# Side-chain changes in a minibinder against a histone acetyltransferase

The surface covered by the binder on this gammaproteobacterial histone acetyltransferase had two parts. One was a helical region with exposed phenylalanines among charged and polar residues, and the other was a stretch of sheet bordered by an acidic loop.

Target sequence, possibly one domain of the protein: MIQGVESLPLRYSPILPSEAETQFSVIKEALYSHVEAVFGWDDEFQRQRINNDYQPDWFYWIHDQGERIGLVCYKPYQQAYHVHLLIVFPQYQNQKLRYRVMRDIQDLAIKEERETITLSSFRRNQQAIAFYQRLGYQIADDSEADFVSLALRVTK

Starting minibinder, 64 residues: MTREEAVKKVLAEEGIEDFKIVPRTGFEFVNDDGRIMVVLAVKIRLKDGSIVYRYVKFPYSELN

In silico complex, binder last:
């Protein structure tokens, strides 16, 4: 549990159209091993589903003190935010950056009077599941072979 | 059910019976209702012999 503010706020910027290839490369590096294991990986299919099923304004580069440290994707739906992706580049991991991003999303959800944050994780990615559980997310659906759904109620 | 059976179920509503799942395609996403869905690419042979590709989506909960 973080006591007070020990660092400057993270900053978030939109993905520029000229950055589409960089965006795809970042997503591929983070997801490839899990998607390959569950579905197989085909570059063109993955490019097209991202372009077809996600809105550009759901994606943000994450910056810490002027450095790009990762990528986040989340969308509003109903009375929730759904976090599709949370990527922190390997050289910036173990610095509580994922915690800080999720905290920022929680604060935004509270400000917008949303009730929950939801996400799903590959079951094989136990490190991610454990991370979200340490933040207080509870398993909402554990009946699927390949995926676990988690949720956090953010109302006070 | 299998991925093939799930795709067959979706395509049967359009009268489509001649199809093959494109290998190495697939992903999960959460739809606007909060349900986990699967998307797959499917190659379809129409009755006139032409080939079309479609993305087929179905609830992940239908898989074994």
């Amino acid at each position: 549990m973080i006591q007070g503010v020990e660092s400057l706020p993270l900053r978030y910027s939109p993905i520029l159209p000229s950055e589409a290839e960089t965006q795809f490369s970042v997503i591929k590096e983070a997801l490839y091993s899990h998607v390959e294991a569950v579905f197989g990986w085909d570059d063109e299919f993955q490019r097209q589903r991202i372009n077809n099923d996600y809105q550009p304004d759901w994606f943000y580069w994450i910056h810490d003190q002027g450095e790009r440290i990762g990528l986040v994707c989340y969308k509003p739906y109903q009375q929730a935010y759904h976090v599709h992706l949370l990527i922190v580049f390997p050289q910036y991991q173990n610095q509580k950056l994922r915690y800080r991003v999720m905290r920022d999303i929680q604060d935004l959800a509270i400000k917008e009077e949303r009730e929950t944050i939801t996400l799903s994780s590959f079951r094989r990615n136990q490190q991610a599941i454990a991370f979200y559980q340490r933040l207080g997310y509870q398993i909402a659906d554990d009946s699927e072979a390949d995926f676990v759904s988690l949720a956090l109620r953010v109302t006070k | 059910m299998t991925r093939e059976e799930a795709v067959k179920k979706v395509l049967a509503e359009e009268g489509i019976e001649d199809f093959k799942i494109v290998p190495r395609t697939g992903f999960e996403f959460v739809n606007d209702d909060g349900r986990i869905m699967v998307v797959l690419a499917v190659k379809i042979r129409l009755k006139d012999g032409s080939i079309v590709y479609r993305y087929v989506k179905f609830p992940y909960s239908e898989l074994n």

In the starting model, the binder's first helix, the segment from Arg24 to Phe27 and parts of strands 3 and 4 met the helical region around target Phe39 and Phe45. Binder Glu28, Val30, Asp32 and Tyr60 faced the sheet and acidic loop.

All structures and shifts in binding were predicted by computer, and none was measured in the laboratory. Each trial made one change to the best design so far, called the reference, and was compared with it.

## Strands 2 and 3 and the loop facing target Phe45

In trial 1, L40P gave a far poorer predicted binder. Binder Leu40, in strand 3, had only grazed target Phe45, yet the variant could not be placed reliably on the target. Proline lacks a backbone amide hydrogen and fits poorly within strands, so it may have distorted the binder's sheet.

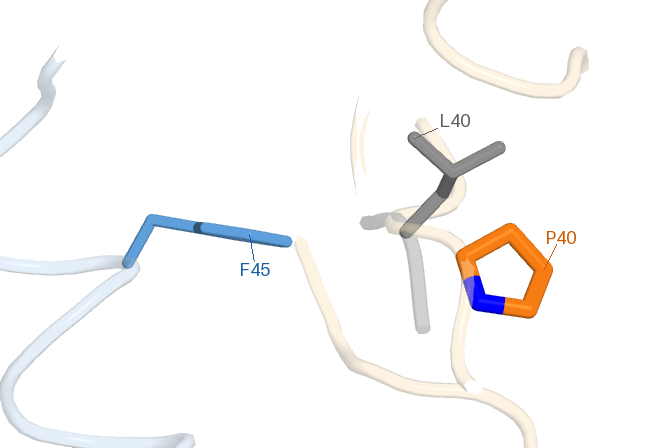
L40P beside target Phe45, with the old side chain in gray, the new one in orange and the target residue in blue. Dashes in these pictures mark polar contacts in a single prediction; the text follows the consensus of the predictions, so the two can differ.

G26A, in trial 2, was predicted to be deleterious. The backbone of binder Gly26 had formed a hydrogen bond with target Gln46, whereas the alanine variant had no dependable binding geometry. This loop may need a conformation favored by glycine, or may lack room for a methyl group.

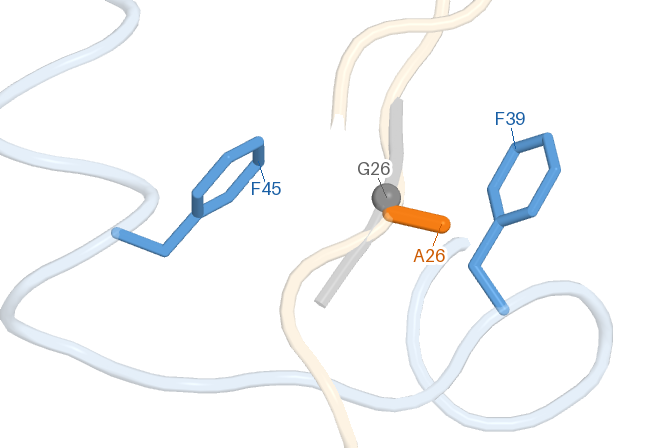
G26A with target Phe39 and Phe45.

Trial 3 introduced E28Q, which was predicted to be neutral and was not kept. In strand 2, binder Glu28 had hydrogen-bonded to target Ser120 and rested against Phe147. Glutamine retained the packing and bonded to target Glu144 instead, suggesting that neither the negative charge nor the serine contact was essential.

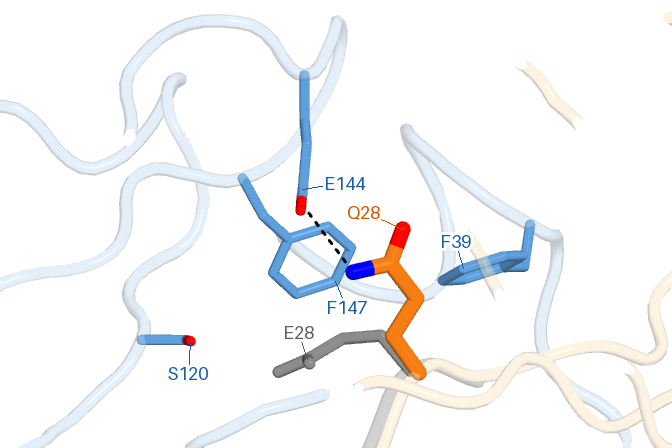
E28Q with target Phe39, Ser120, Glu144 and Phe147.

With T25V in trial 4, the modelled interaction became weaker. Binder Thr25 had lain against target Phe45, and the variant's placement was uncertain. Valine is similar in size but has a methyl in place of the hydroxyl, so some polarity may suit this loop position.

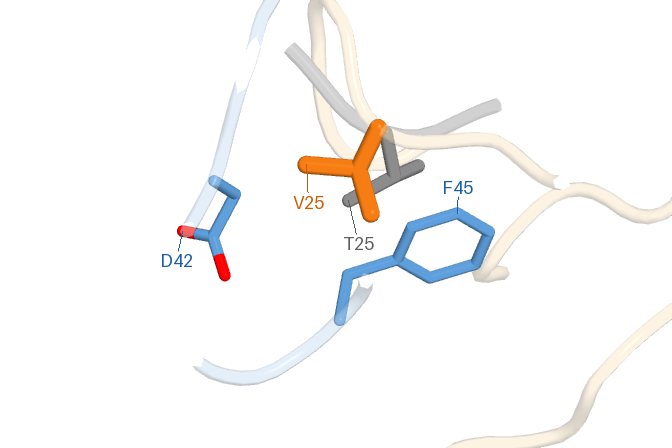
T25V, superimposed on the earlier design's pose, with target Asp42 and Phe45.

## The binder's tail and the target's acidic loop

In trial 5, S61N gave a better predicted binder and entered the reference. Binder Ser61, in the C-terminal loop, had made only marginal contact with target Glu144, and asparagine did the same. The contacts did not explain the gain.

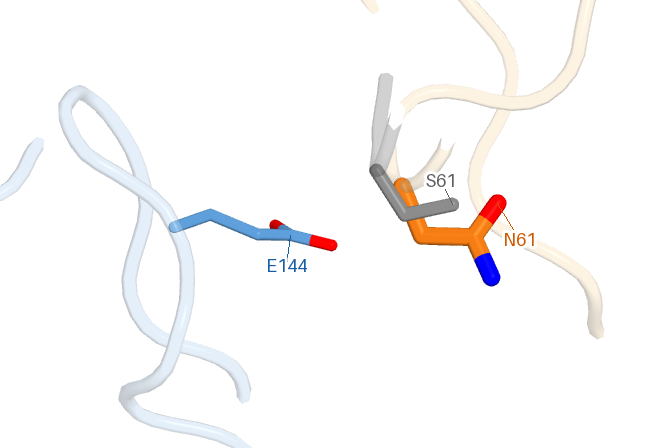
S61N with target Glu144.

Y60K, in trial 6, was predicted to be strongly deleterious. Binder Tyr60 had packed against target Glu144 and Phe147 and hydrogen-bonded to the backbone of Asp146. Although lysine might seem suited to an acidic loop, no reliable complex emerged. Its charge apparently could not replace the tyrosine's contacts.

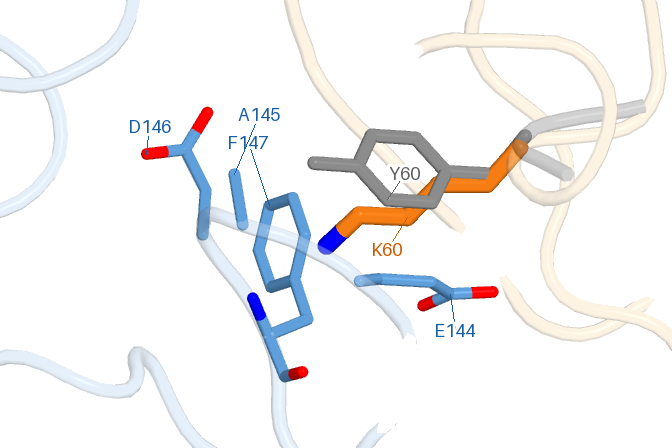
Y60K, superimposed on the earlier design's pose, with target Glu144, Ala145, Asp146 and Phe147.

Trial 7 tested Y60N, and the modelled interaction weakened. The binder's position was again unresolved. Asparagine can form hydrogen bonds but lacks the reach and flat surface of tyrosine, so both replacements pointed to a role for the aromatic side chain in this reference.

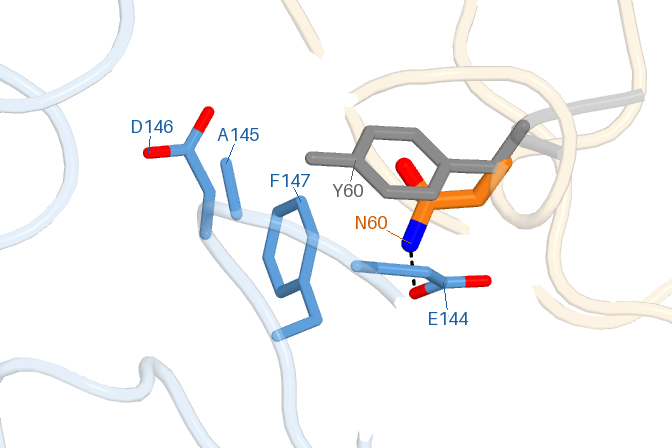
Y60N with target Glu144, Ala145, Asp146 and Phe147.

## Contacts along the target's helices

In trial 8, L40F produced a poorer predicted binder. Leucine's light contact with target Phe45 gave way to an uncertain binding arrangement. Aromatic rings can pack well together, but the larger side chain may have fitted poorly at this point in strand 3.

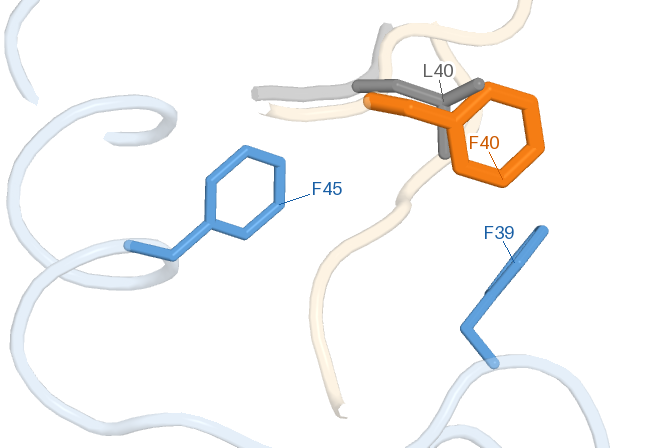
L40F with target Phe39 and Phe45.

Y55N, in trial 9, was predicted to be beneficial and was carried forward with S61N. Binder Tyr55, in strand 4, had leaned on target Phe45 and Gln48. Asparagine exchanged that packing for a hydrogen bond to Gln48, while binder Thr25 gained contact with target Asp42. A compact amide may have matched the glutamine better and let the nearby loop settle.

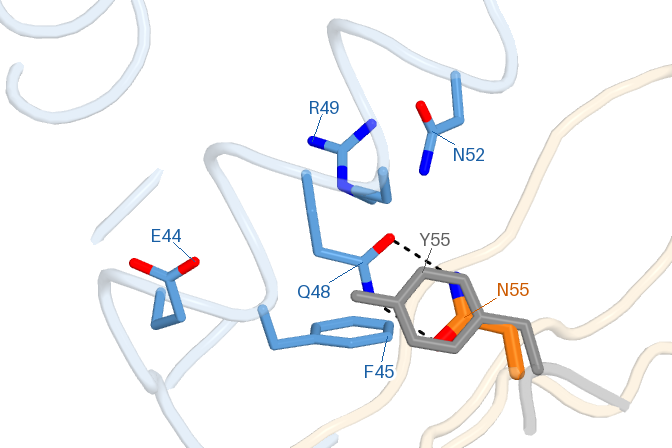
Y55N with target Glu44, Phe45, Gln48, Arg49 and Asn52.

In trial 10, R24K weakened the modelled interaction. From its loop, binder Arg24 had formed a salt bridge with target Glu36 and a hydrogen bond to the backbone of Trp41. Lysine lost both, although it kept the packing on target Gly40 and the main-chain hydrogen bond with Asp42. Charge alone seemed insufficient without arginine's reach and multiple hydrogen-bond donors.

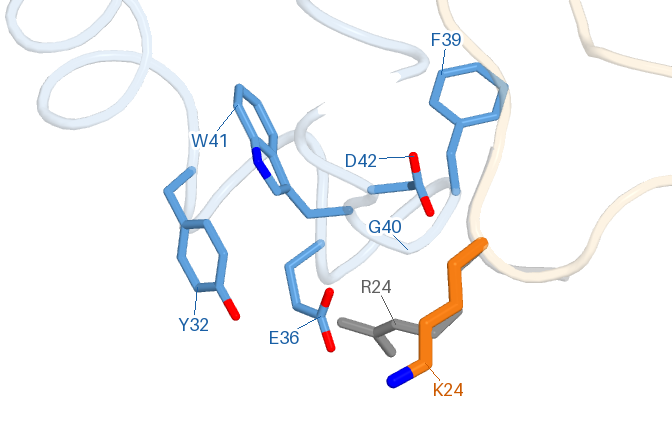
R24K with target Tyr32, Glu36, Phe39, Gly40, Trp41 and Asp42.

R3L gave a poorer predicted binder in trial 11. Binder Arg3, in helix 1, had hydrogen-bonded to the backbone of target Val38 and lain against Phe39. Leucine made no persistent contact with the target, probably because its side chain is shorter and cannot donate a hydrogen bond.

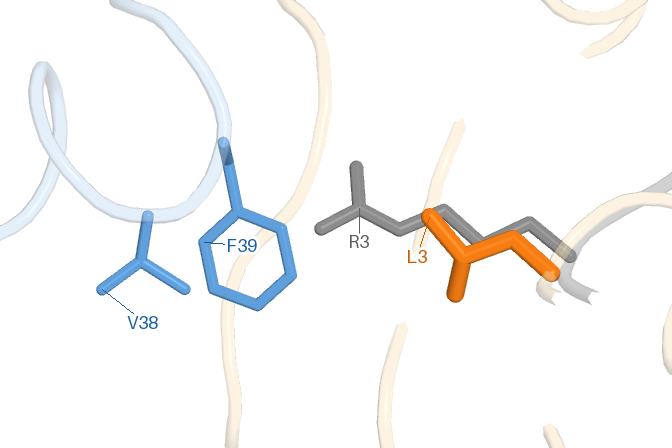
R3L with target Val38 and Phe39.

With R24I in trial 12, the modelled interaction became much weaker. Arginine's network with target Glu36, Gly40, Trp41 and Asp42 was replaced by no well-defined complex. Isoleucine lacks the charge that lysine preserved, and its branching near the backbone may also have disturbed the loop's main-chain pairing.

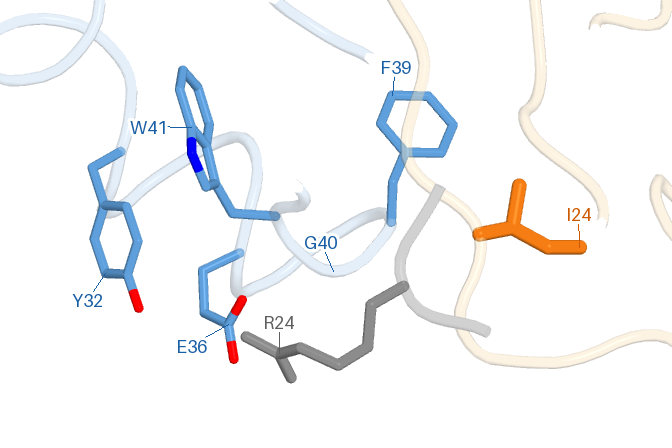
R24I with target Tyr32, Glu36, Phe39, Gly40 and Trp41.

## The binder's central strands and adjoining loop

In trial 13, E28M gave a far better predicted binder and became the new reference. Methionine gave up glutamate's hydrogen bond to target Ser120 and packed against Phe39 and Asp146 as well as Phe147. Binder Phe27 gained contact with target Phe122, and binder Ile36 with target Asp141 and Phe147. Meanwhile, binder Val30 lost its backbone hydrogen bond to target Lys75, and binder Tyr60 no longer rested on Phe147.

A flexible, nonpolar side chain appeared to suit the space between the target's phenylalanines. Because glutamine had removed the charge without predicted benefit in an earlier reference, hydrophobic packing was the likelier explanation.

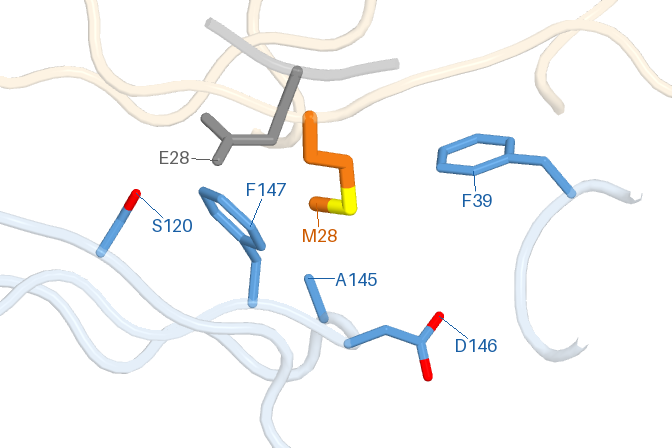
E28M with target Phe39, Ser120, Ala145, Asp146 and Phe147.

G34L, in trial 14, was predicted to be deleterious. Binder Gly34, in strand 3, had only brushed target Asp141, whereas leucine packed against target Tyr77. The added contact may have been outweighed by strain near the binder's turn, where glycine's backbone freedom is often useful.

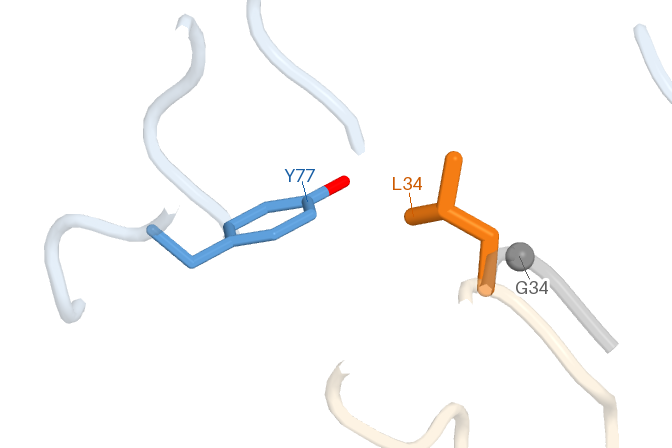
G34L with target Tyr77.

Trial 15 introduced L40Y and yielded a poorer predicted binder. Where leucine had skimmed target Phe45, tyrosine rested on Phe39. However, binder Arg3 lost its contacts with target Val38 and Phe39, and binder Arg24 lost its packing on target Trp41. The ring seemed to displace useful neighbors, consistent with the poor fit inferred for phenylalanine.

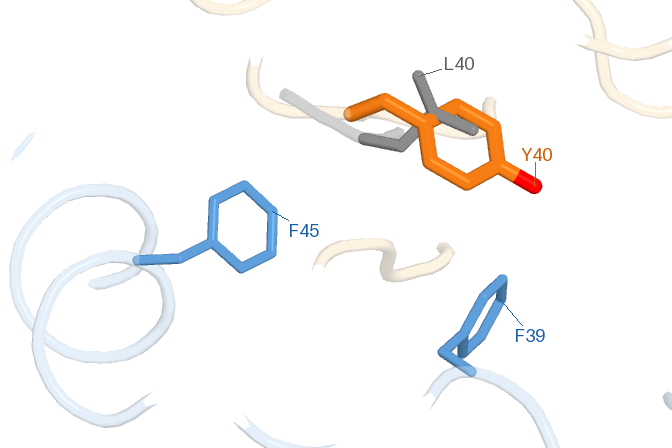
L40Y with target Phe39 and Phe45.

In trial 16, T25W was predicted to be strongly deleterious. Binder Thr25 had fitted against target Asp42 and Phe45, but the tryptophan variant could not be positioned with confidence. The indole was probably too bulky. Together with the valine result, this suggested a preference for a small, partly polar residue.

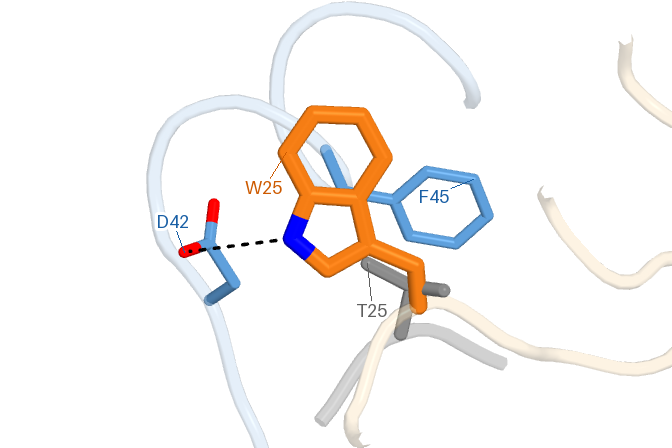
T25W with target Asp42 and Phe45.

V30N weakened the modelled interaction in trial 17. Binder Val30, in strand 2, had sat loosely against target His82, Ser120, Phe147 and Ser149. Asparagine packed on His82 and hydrogen-bonded to both it and Ser120, while binder Ile36 lost contact with target Asp141. The new bonds may not have repaid the cost of removing water from the amide.

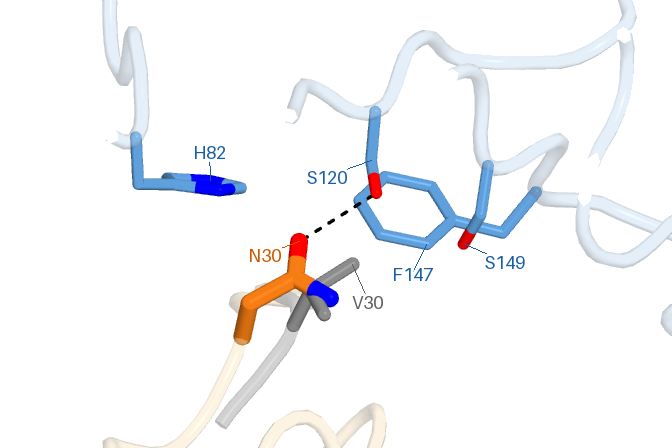
V30N with target His82, Ser120, Phe147 and Ser149.

## The interface as a whole

The best design was that of trial 13, which combined S61N, Y55N and E28M. It was a far better predicted binder than the starting design, and its interface was modelled with confidence.

Final sequence: MTREEAVKKVLAEEGIEDFKIVPRTGFMFVNDDGRIMVVLAVKIRLKDGSIVYRNVKFPYNELN

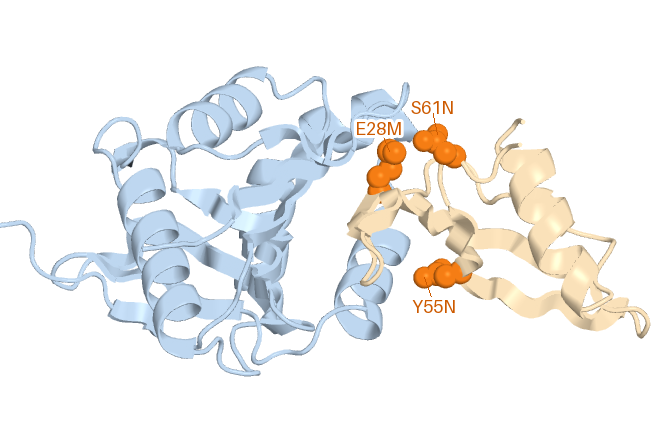
The final complex, with the target in pale blue, the binder in pale orange and the side chains that differ from the start as orange spheres.

On the helical region, the predictions favored arginine at binder positions 3 and 24, where it reached the target's backbone and, from position 24, Glu36. They also favored a compact loop with Thr25 and Gly26, and a small amide at position 55 to pair with target Gln48. Binder Phe27, Val39 and Ala41 supplied further packing, and binder Lys57 formed a salt bridge with target Asp53, although these positions were not varied.

Toward the sheet and acidic loop, the largest predicted gain came from a flexible hydrophobic side chain at binder position 28, spanning target Phe39 and Phe147. Valine was preferred at position 30, glycine at 34 and, for unclear reasons, asparagine at 61. Tyrosine was preferred at position 60 when tested, although in the final model it packed only on target Ala145. Binder Asp32, also not varied, kept its salt bridge with target Lys75.

The predictions disfavored proline or aromatic rings at binder position 40, added bulk at positions 25, 26 and 34, and shorter substitutes for either arginine. A new hydrogen bond or packing contact was not enough in itself, and had to be weighed against the neighboring contacts it displaced.